The target was bis(5'-nucleosyl)-tetraphosphatase [asymmetrical] from a Candidatus Jorgensenbacteria bacterium.

Target sequence: MQPSQHIKRQRSAGFILYRTVREGVLFLLLFHSGKYWNFPKGKIENEKENVWDTAIREIEEETGLTKQSLYFRRGFKTTEQYTFTERKQKITKHVTYFLAESKKTNIIISPREHRGYGWFTYREAIGFLKHKNARRNLKEAYDFIQKTGVRRRQDGSARERHHVRKSGAAHKPSTRPPSSRQRA

Starting minibinder: MDEKVEKVVKAVAEKFKKYGDVESLEEAARRLVSFFKDPLKKDPKVTTEFLEEMFDNYFKNMEEL

Co-folded model of the target and the binder:
């Protein structure tokens, strides 16, 4: 009998990406060709490349966003791990997500892997993410943003963007879910 | 906006009106359709099934929260 050679490890890294708008924050989700929403991520293929550099490279490949268009929230990291069996092989998958704010709205997706993308409020994104791990990761990111903030309630003396373009800000209307009444 | 898409949007929003006001549901449906450029625009039945699945999943998740 062979020893326990049936467990392989796969590692992926990616980002939870958000934008700040007048009404709050919007999160980027990619719609995978397998018909589910998820965060951008990719497999770690080079054992010598650290997780952070892999995450940045994968974001550039999957979204077209470059490092220069991102503000990294270095105090945030969340992880998930799960095991599944494929062809008699147990695979443990470990995913690390970092957090960054994007200055850009336009995304260039890979059409082979994704069929679309959207920027969603927290409530929308929670509703569309099928898997509880993804919803947990998003909640942790949202809580981190609210706690440490883009500091919109501070008068940040570093308001170097003094020419905030007045905008035809595309408002994101459907922010309030219909009431789900508790029946006691 | 494409008339076929607008008819689908209105019909789906009406179907789900127990979850919220119809106007807000219509706007959410329009946003969801706008995320797909190709296959959903050509077939009202496919677009209807997509929107219904998205709303079903969304409201199910909200009940669990």

All structures and outcomes here were computed rather than measured.

The first trial combined Phe35→Tyr, Phe36→Met, Lys37→Asp and Met54→Gln. Phe35 had lain against the target's Trp37, Tyr117, Gly118 and Phe120, Phe36 against its Phe31 and Arg115, and Met54 against its Phe128; Lys37 had no steady partner. With these changes, the binder was predicted to bind much more tightly, and the variant became the parent, the base for further changes. Tyr35 kept the ring's packing and added hydrogen bonds to the target's backbone at Tyr117 and Trp119. Met36 touched the target's Phe31 and Trp37, Asp37 formed a salt bridge and backbone hydrogen bond with its Arg115, and Gln54 hydrogen-bonded to its Trp37 while still touching Phe128. Adding polar bonds while preserving packing probably helped, though no change could be credited alone.

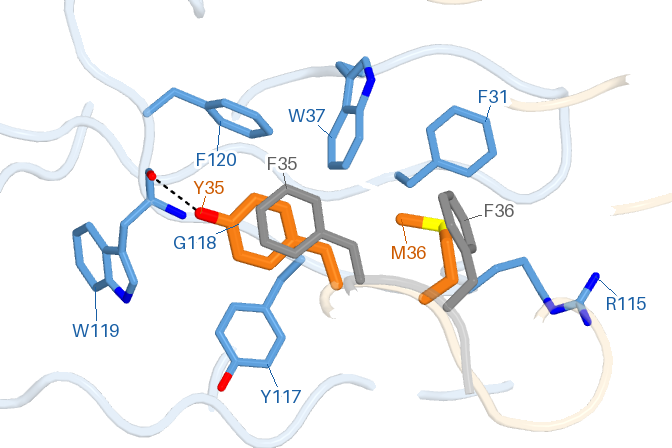
Phe35→Tyr and Phe36→Met near the target's Phe31, Trp37, Arg115 and Tyr117, with old side chains gray, new ones orange and target residues blue. In every panel, a dashed line is a polar contact in that particular model; the text counts only contacts that most of the models share.

Next came Arg31→Met, Asp37→Pro, Tyr58→Arg and Asn61→His. Arg31 had paired with the target's Glu124 and Asp37 with its Arg115. Tyr58 had rested on its Gly127 and Phe128, and Asn61 had hydrogen-bonded to its Arg135 and backbone. According to the prediction, the binder became far worse at holding the target, so the parent stayed. No reliable pose emerged, perhaps because several anchors were removed together.

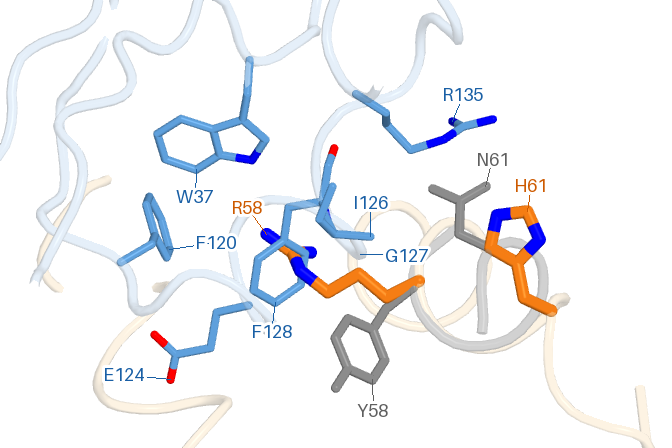
Tyr58→Arg and Asn61→His laid onto the parent's pose, near the target's Gly127, Phe128 and Arg135.

The third trial took Glu27→Arg and Lys41→Ile, at positions without steady target contact. The pair improved predicted binding and joined the parent. Neither new residue engaged the target, but the pose shifted: the binder's Asp38 took over the salt bridge to the target's Arg115 from Asp37, and Met36 moved from the target's Trp37 to Arg115. Any benefit was presumably indirect.

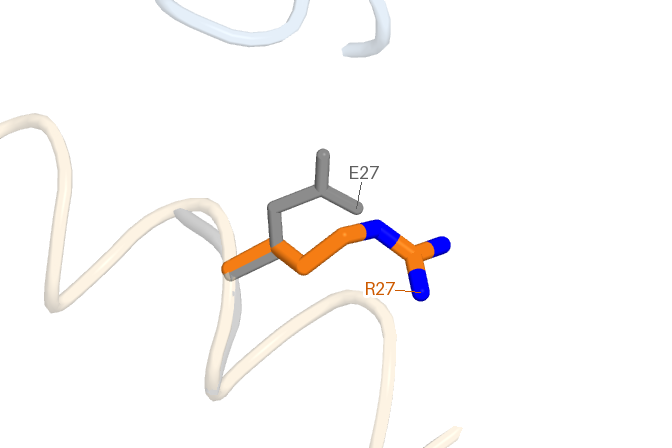
Glu27→Arg, with the old binder laid onto the new pose.

Asp38→Glu was then paired with Asp43→Asn. Asp38 had held the target's Arg115 by a salt bridge, packing and a backbone hydrogen bond; Asp43 had no steady contact. In predicted binding, the advantage went to the parent by a wide margin. Neither new residue engaged the target, although the binder's Asp37 recovered its salt bridge. Glutamate kept the charge, so the shorter aspartate may have suited this loop's geometry.

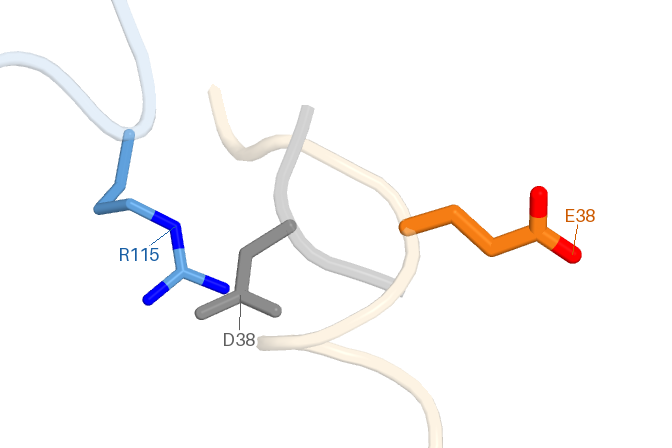
Asp38→Glu beside the target's Arg115.

The fifth trial made Ala28→Leu, Tyr35→Ser, Asp38→Glu and Asn57→Tyr. Ala28 had no steady partner, Tyr35 and Asp38 had gripped the target's strand from Arg115 to Phe120, and Asn57 had grazed its Gly127 and Lys130. The modelled interaction suffered badly, and the changes were dropped. In a shifted pose, Leu28 and Tyr57 both reached the target's Phe128, but Ser35 kept only the backbone bond to Tyr117 and Glu38 was unengaged. The new packing apparently could not replace the grip on the strand.

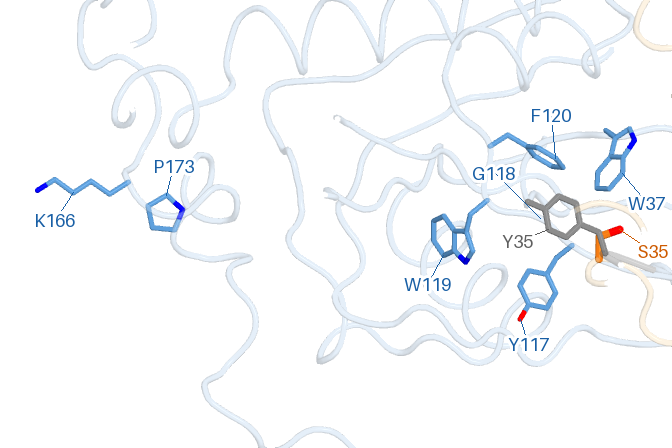
Tyr35→Ser near the target's Trp37, Tyr117, Trp119 and Phe120.

Leu25→Tyr and Tyr58→Leu followed. Leu25 had no steady contact, while Tyr58 had packed against the target's Gly127 and Phe128 and shared a backbone hydrogen bond with Gly127. With this pair, predicted binding was much weaker, and the parent stood. Leu58 kept those contacts and Tyr25 made none, but the binder's Tyr35 lost the target's Trp37 and its Met62 lost Ile126. A smaller residue at 58 or a bulkier one at 25 may have unsettled the helices.

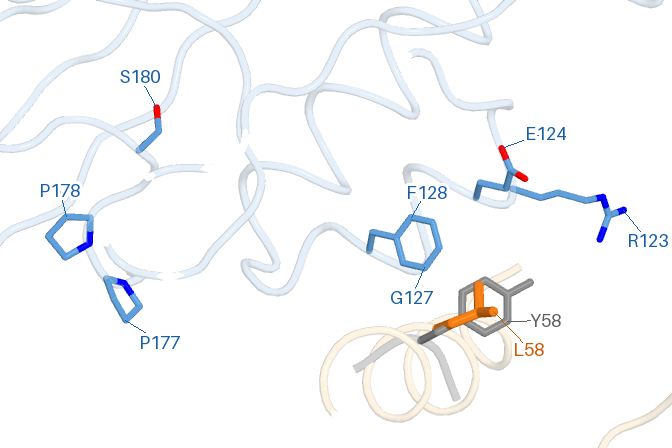
Tyr58→Leu near the target's Gly127 and Phe128.

The seventh trial joined Ser34→Asp, at a position without steady contact, to Asp38→Val, at the partner of the target's Arg115. According to the prediction, the binder held the target less well, and neither change was kept. Neither new residue engaged the target, though the binder's Met36 gained its Trp37 and Gly116. Losing the salt bridge was a plausible cost, as with glutamate.

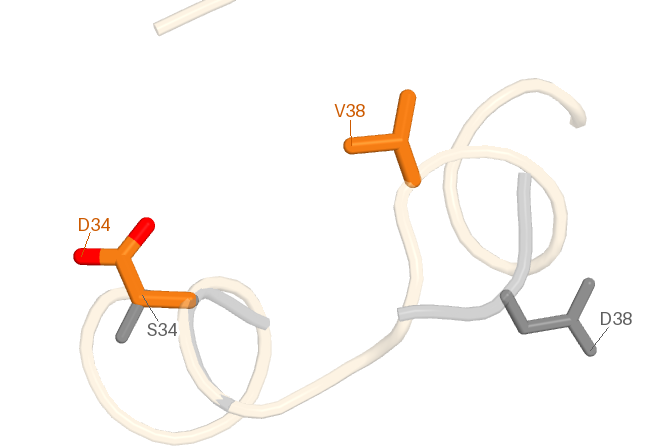
Asp38→Val and Ser34→Asp, with the old binder laid onto the new pose.

Arg31→Met, Leu32→Thr, Phe50→Tyr and Tyr58→Leu came next. The old residues had touched, respectively, the target's Glu124, its Phe120 and Phe128, its Phe31, and its Gly127 and Phe128. The set greatly worsened predicted binding and was discarded. The binder sat differently: Met31 met the target's Arg123, Leu58 met its Phe120, Glu124 and Phe128, Tyr50 only brushed its Arg165, and Thr32 had no partner. Disturbing the hydrophobic face and a salt bridge together probably undid the original fit.

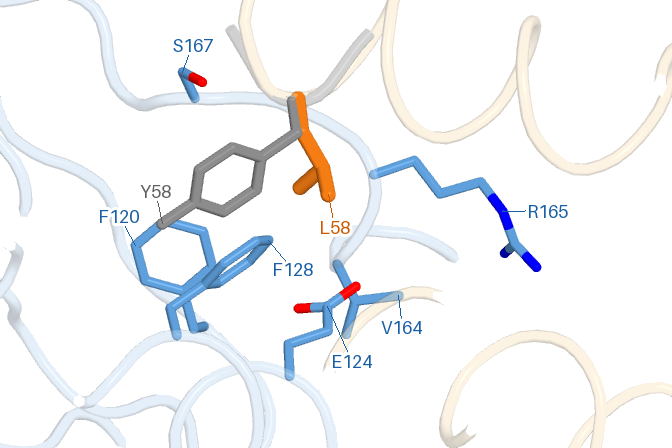
Tyr58→Leu near the target's Phe120, Glu124 and Phe128, with the old binder laid onto the new pose.

The ninth trial made Tyr19→Ile and Met62→Phe. Tyr19 had no steady contact, and Met62 had leaned on the target's Ile126. The computed comparison strongly favored the parent, which stayed. Ile19 remained unengaged, Phe62 met the target's Arg123 instead, and the binder's Asp38 lost its salt bridge. A rigid ring may have fitted less well than flexible methionine, though the change at 19 could also have mattered.

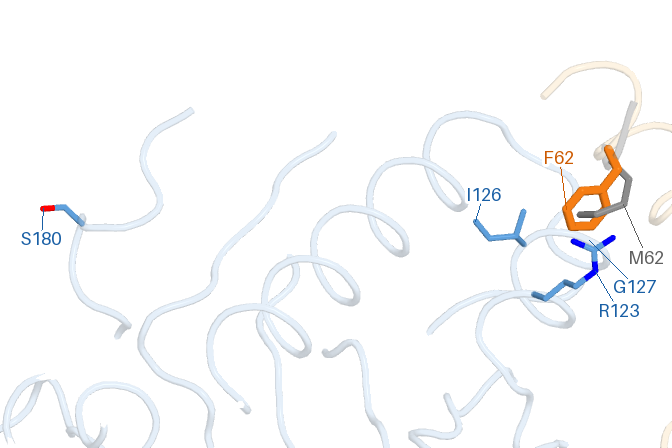
Met62→Phe near the target's Arg123 and Ile126.

Arg31→Ile was tried with Asn61→Ala. Arg31 had paired with the target's Glu124, and Asn61 had hydrogen-bonded to its Arg135 and the backbone of Ile126, Gly127 and Leu129. The predicted interaction suffered greatly, and the parent was retained. The pose shifted, Ile31 lost contact, Ala61 merely touched the target's Gly127, and the binder's Tyr58 lost its backbone bond. Nonpolar side chains could not supply the lost polar bonds, which likely explained the drop.

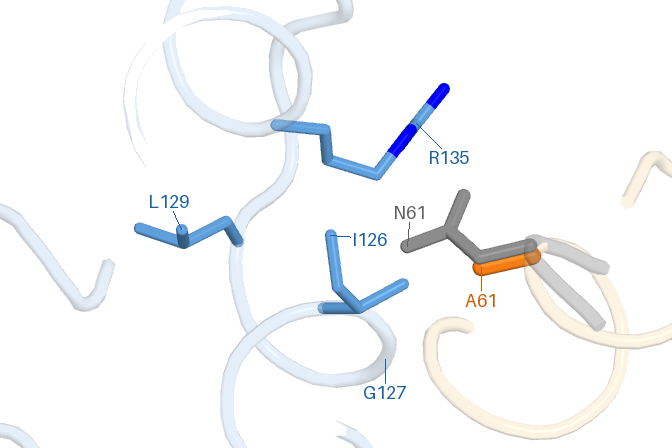
Asn61→Ala beside the target's Ile126, Gly127, Leu129 and Arg135.

The eleventh trial combined Asp21→Asn, Glu53→Asp, Tyr58→Leu and Phe59→Met. Glu53 had formed a salt bridge with the target's Lys130, Tyr58 had rested on its Gly127 and Phe128, and the others had no steady partners. With these changes, the binder was expected to bind far less tightly, so none was kept. Asp53, perhaps too short for the bridge, only grazed the target's Lys35. Leu58 kept its contacts, but the binder's Met62 again lost the target's Ile126.

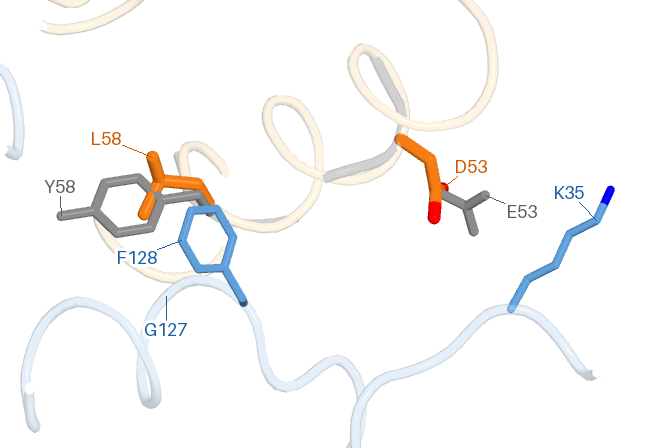
Tyr58→Leu and Glu53→Asp near the target's Lys35, Gly127 and Phe128, with the old binder laid onto the new pose.

Glu53→Tyr, at the partner of the target's Lys130, then came with Phe59→Asn, at a position without steady contact. The prediction made this binder much worse at holding the target, leaving the parent in place. Tyr53 only skimmed the target's Lys35 and Lys130, and the binder's Arg31 lost its salt bridge too. Polar Asn59 may also have weakened the binder's own packing.

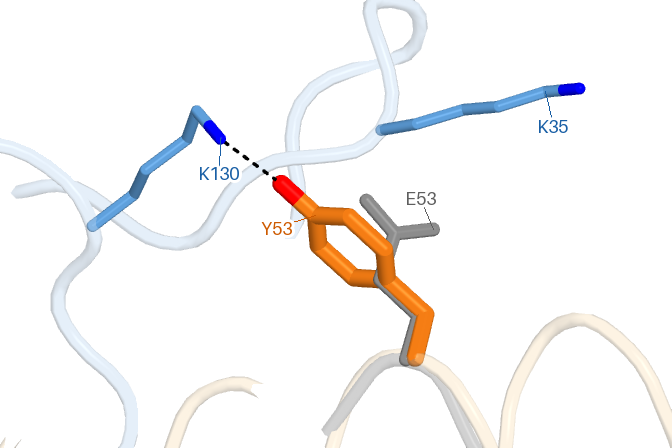
Glu53→Tyr near the target's Lys35 and Lys130.

The thirteenth trial made Tyr58→Arg and Asn61→Asp, both at residues that had held the target around Gly127. The pair sharply worsened predicted binding and was dropped. No dependable pose was found, so contacts offered no explanation. In general, aspartate lacks the amide hydrogens that asparagine can donate to backbone carbonyls.

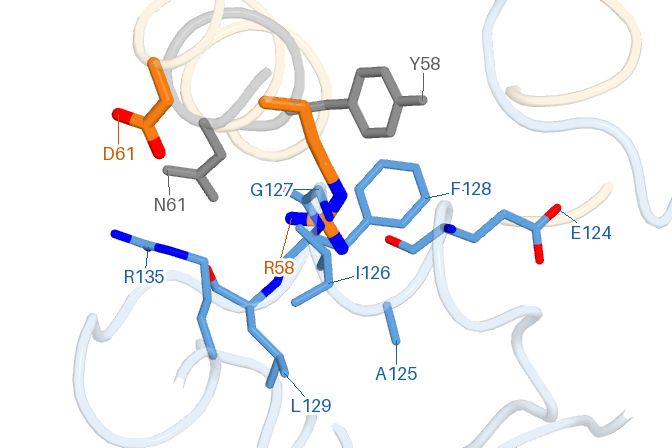
Tyr58→Arg and Asn61→Asp laid onto the parent's pose, near the target's Gly127, Phe128 and Arg135.

Gln54→His, Tyr58→Glu, Phe59→Thr and Leu65→Ile followed. Gln54 had touched the target's Trp37 and Phe128, Tyr58 its Gly127 and Phe128, and Leu65 its Ile126; Phe59 had no steady partner. The parent kept its place with a large predicted advantage. Again the pose was uncertain, and charge beside the target's Phe128 was only one possible cause.

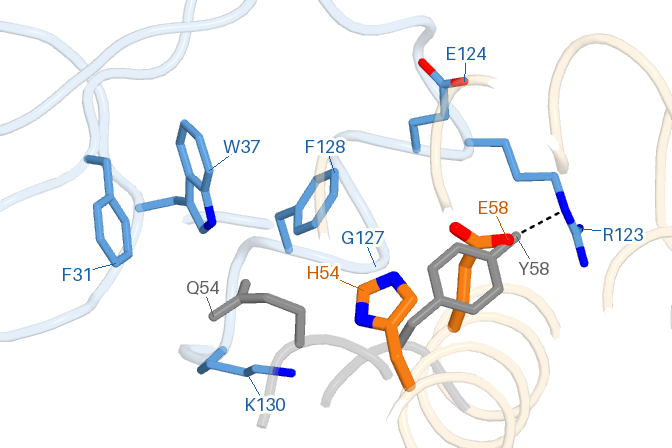
Tyr58→Glu and Gln54→His near the target's Trp37, Gly127 and Phe128.

The fifteenth trial made Asp21→Tyr and Ser34→Glu, neither at a steady contact. The modelled interaction suffered severely, and the parent stayed. The new residues were also unengaged, but the pose shifted and the binder's Tyr35 lost the target's Trp37, Trp119 and Phe120. New contacts from the binder's Arg31 and Leu32 apparently did not compensate.

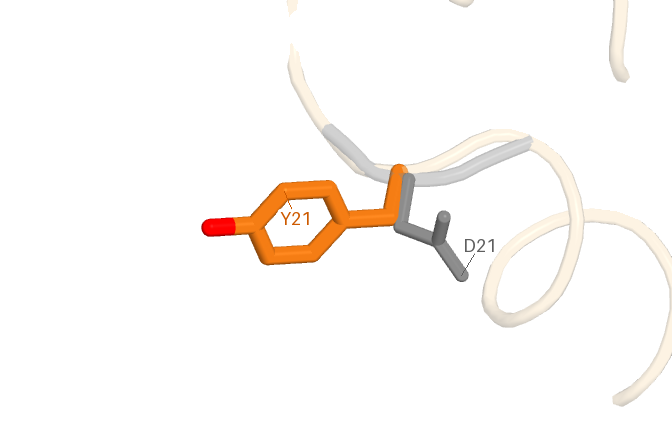
Asp21→Tyr, with the old binder laid onto the new pose.

Ala28→Lys was paired with Phe55→Tyr. Ala28 had no steady partner, and Phe55 had only brushed the target's Phe128. With both, the binder was predicted to bind about as tightly, and the parent was kept. Both new residues packed against the target's Phe128, and Lys28 formed a salt bridge with its Glu124. These additions may have been redundant, since both partners were already engaged.

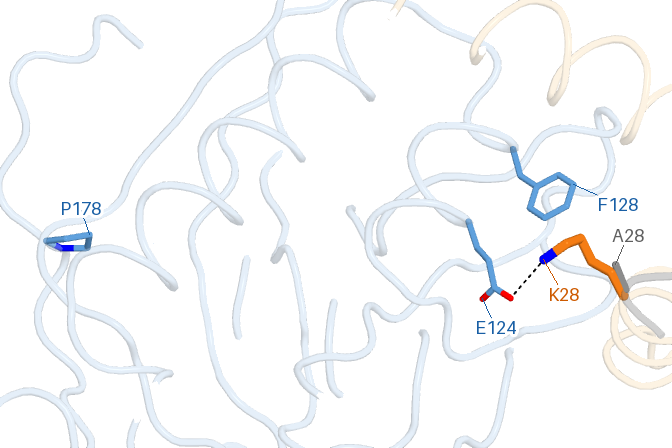
Ala28→Lys near the target's Glu124 and Phe128.

The seventeenth trial joined Ala28→Gln, at that unengaged position, to Tyr35→Arg, where the ring had lain against the target's Trp37 and strand. According to the prediction, the binder became worse at holding the target, so the parent stood. Gln28 reached the target's Phe128, and Arg35 kept tyrosine's contacts while adding a salt bridge to Glu124. However, the binder's Leu32 lost the target's Phe120, and Asn61 lost its bond to Ile126. A ring may have filled this aromatic site better.

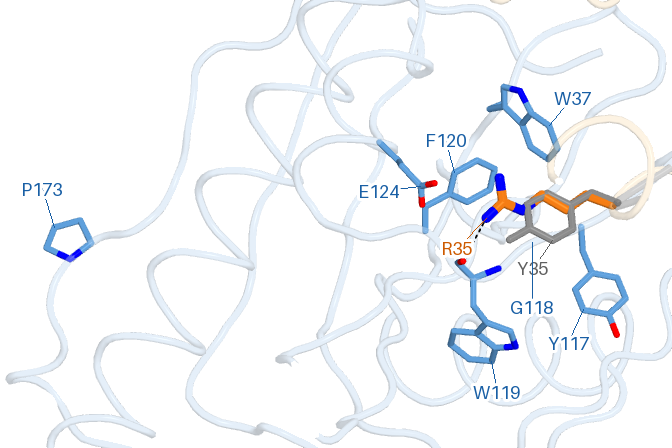
Tyr35→Arg near the target's Trp37, Tyr117, Phe120 and Glu124.

The best design came from the third trial and was predicted to bind far better than the start, with a confidently modelled interface. It carried Glu27→Arg, Phe35→Tyr, Phe36→Met, Lys37→Asp, Lys41→Ile and Met54→Gln.

Final sequence: MDEKVEKVVKAVAEKFKKYGDVESLERAARRLVSYMDDPLIKDPKVTTEFLEEQFDNYFKNMEEL

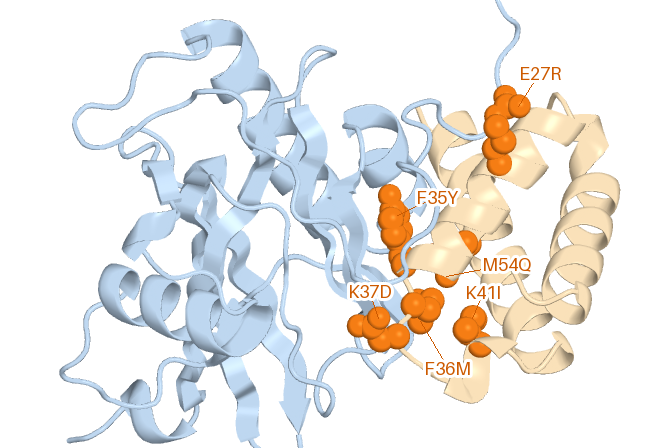
The final complex, with the target pale blue, the binder pale orange and side chains that differ from the start as orange spheres.

The predictions favored a binder that gripped both the target's strand from Arg115 to Phe120 and its surface around Phe128. On the strand, that meant tyrosine at binder position 35, for packing and hydrogen bonding, and aspartates at 37 and 38 beside the target's Arg115. The binder's Leu32, Met36, Phe50, Tyr58, Met62 and Leu65 covered the target's Phe31, Phe120, Ile126 and Phe128. Amides at 54 and 61 bonded to the target's Trp37 and to its backbone around Gly127, while the binder's Arg31, Glu53 and Glu64 paired with the target's Glu124, Lys130 and Arg135.

Although changes were never tested singly, the predictions argued against replacing Tyr35, Asp38 or Tyr58, or giving up the polar bonds at 31, 53 and 61. Extra contacts from position 28 brought no predicted gain, and changes away from the interface could shift the pose for better or worse.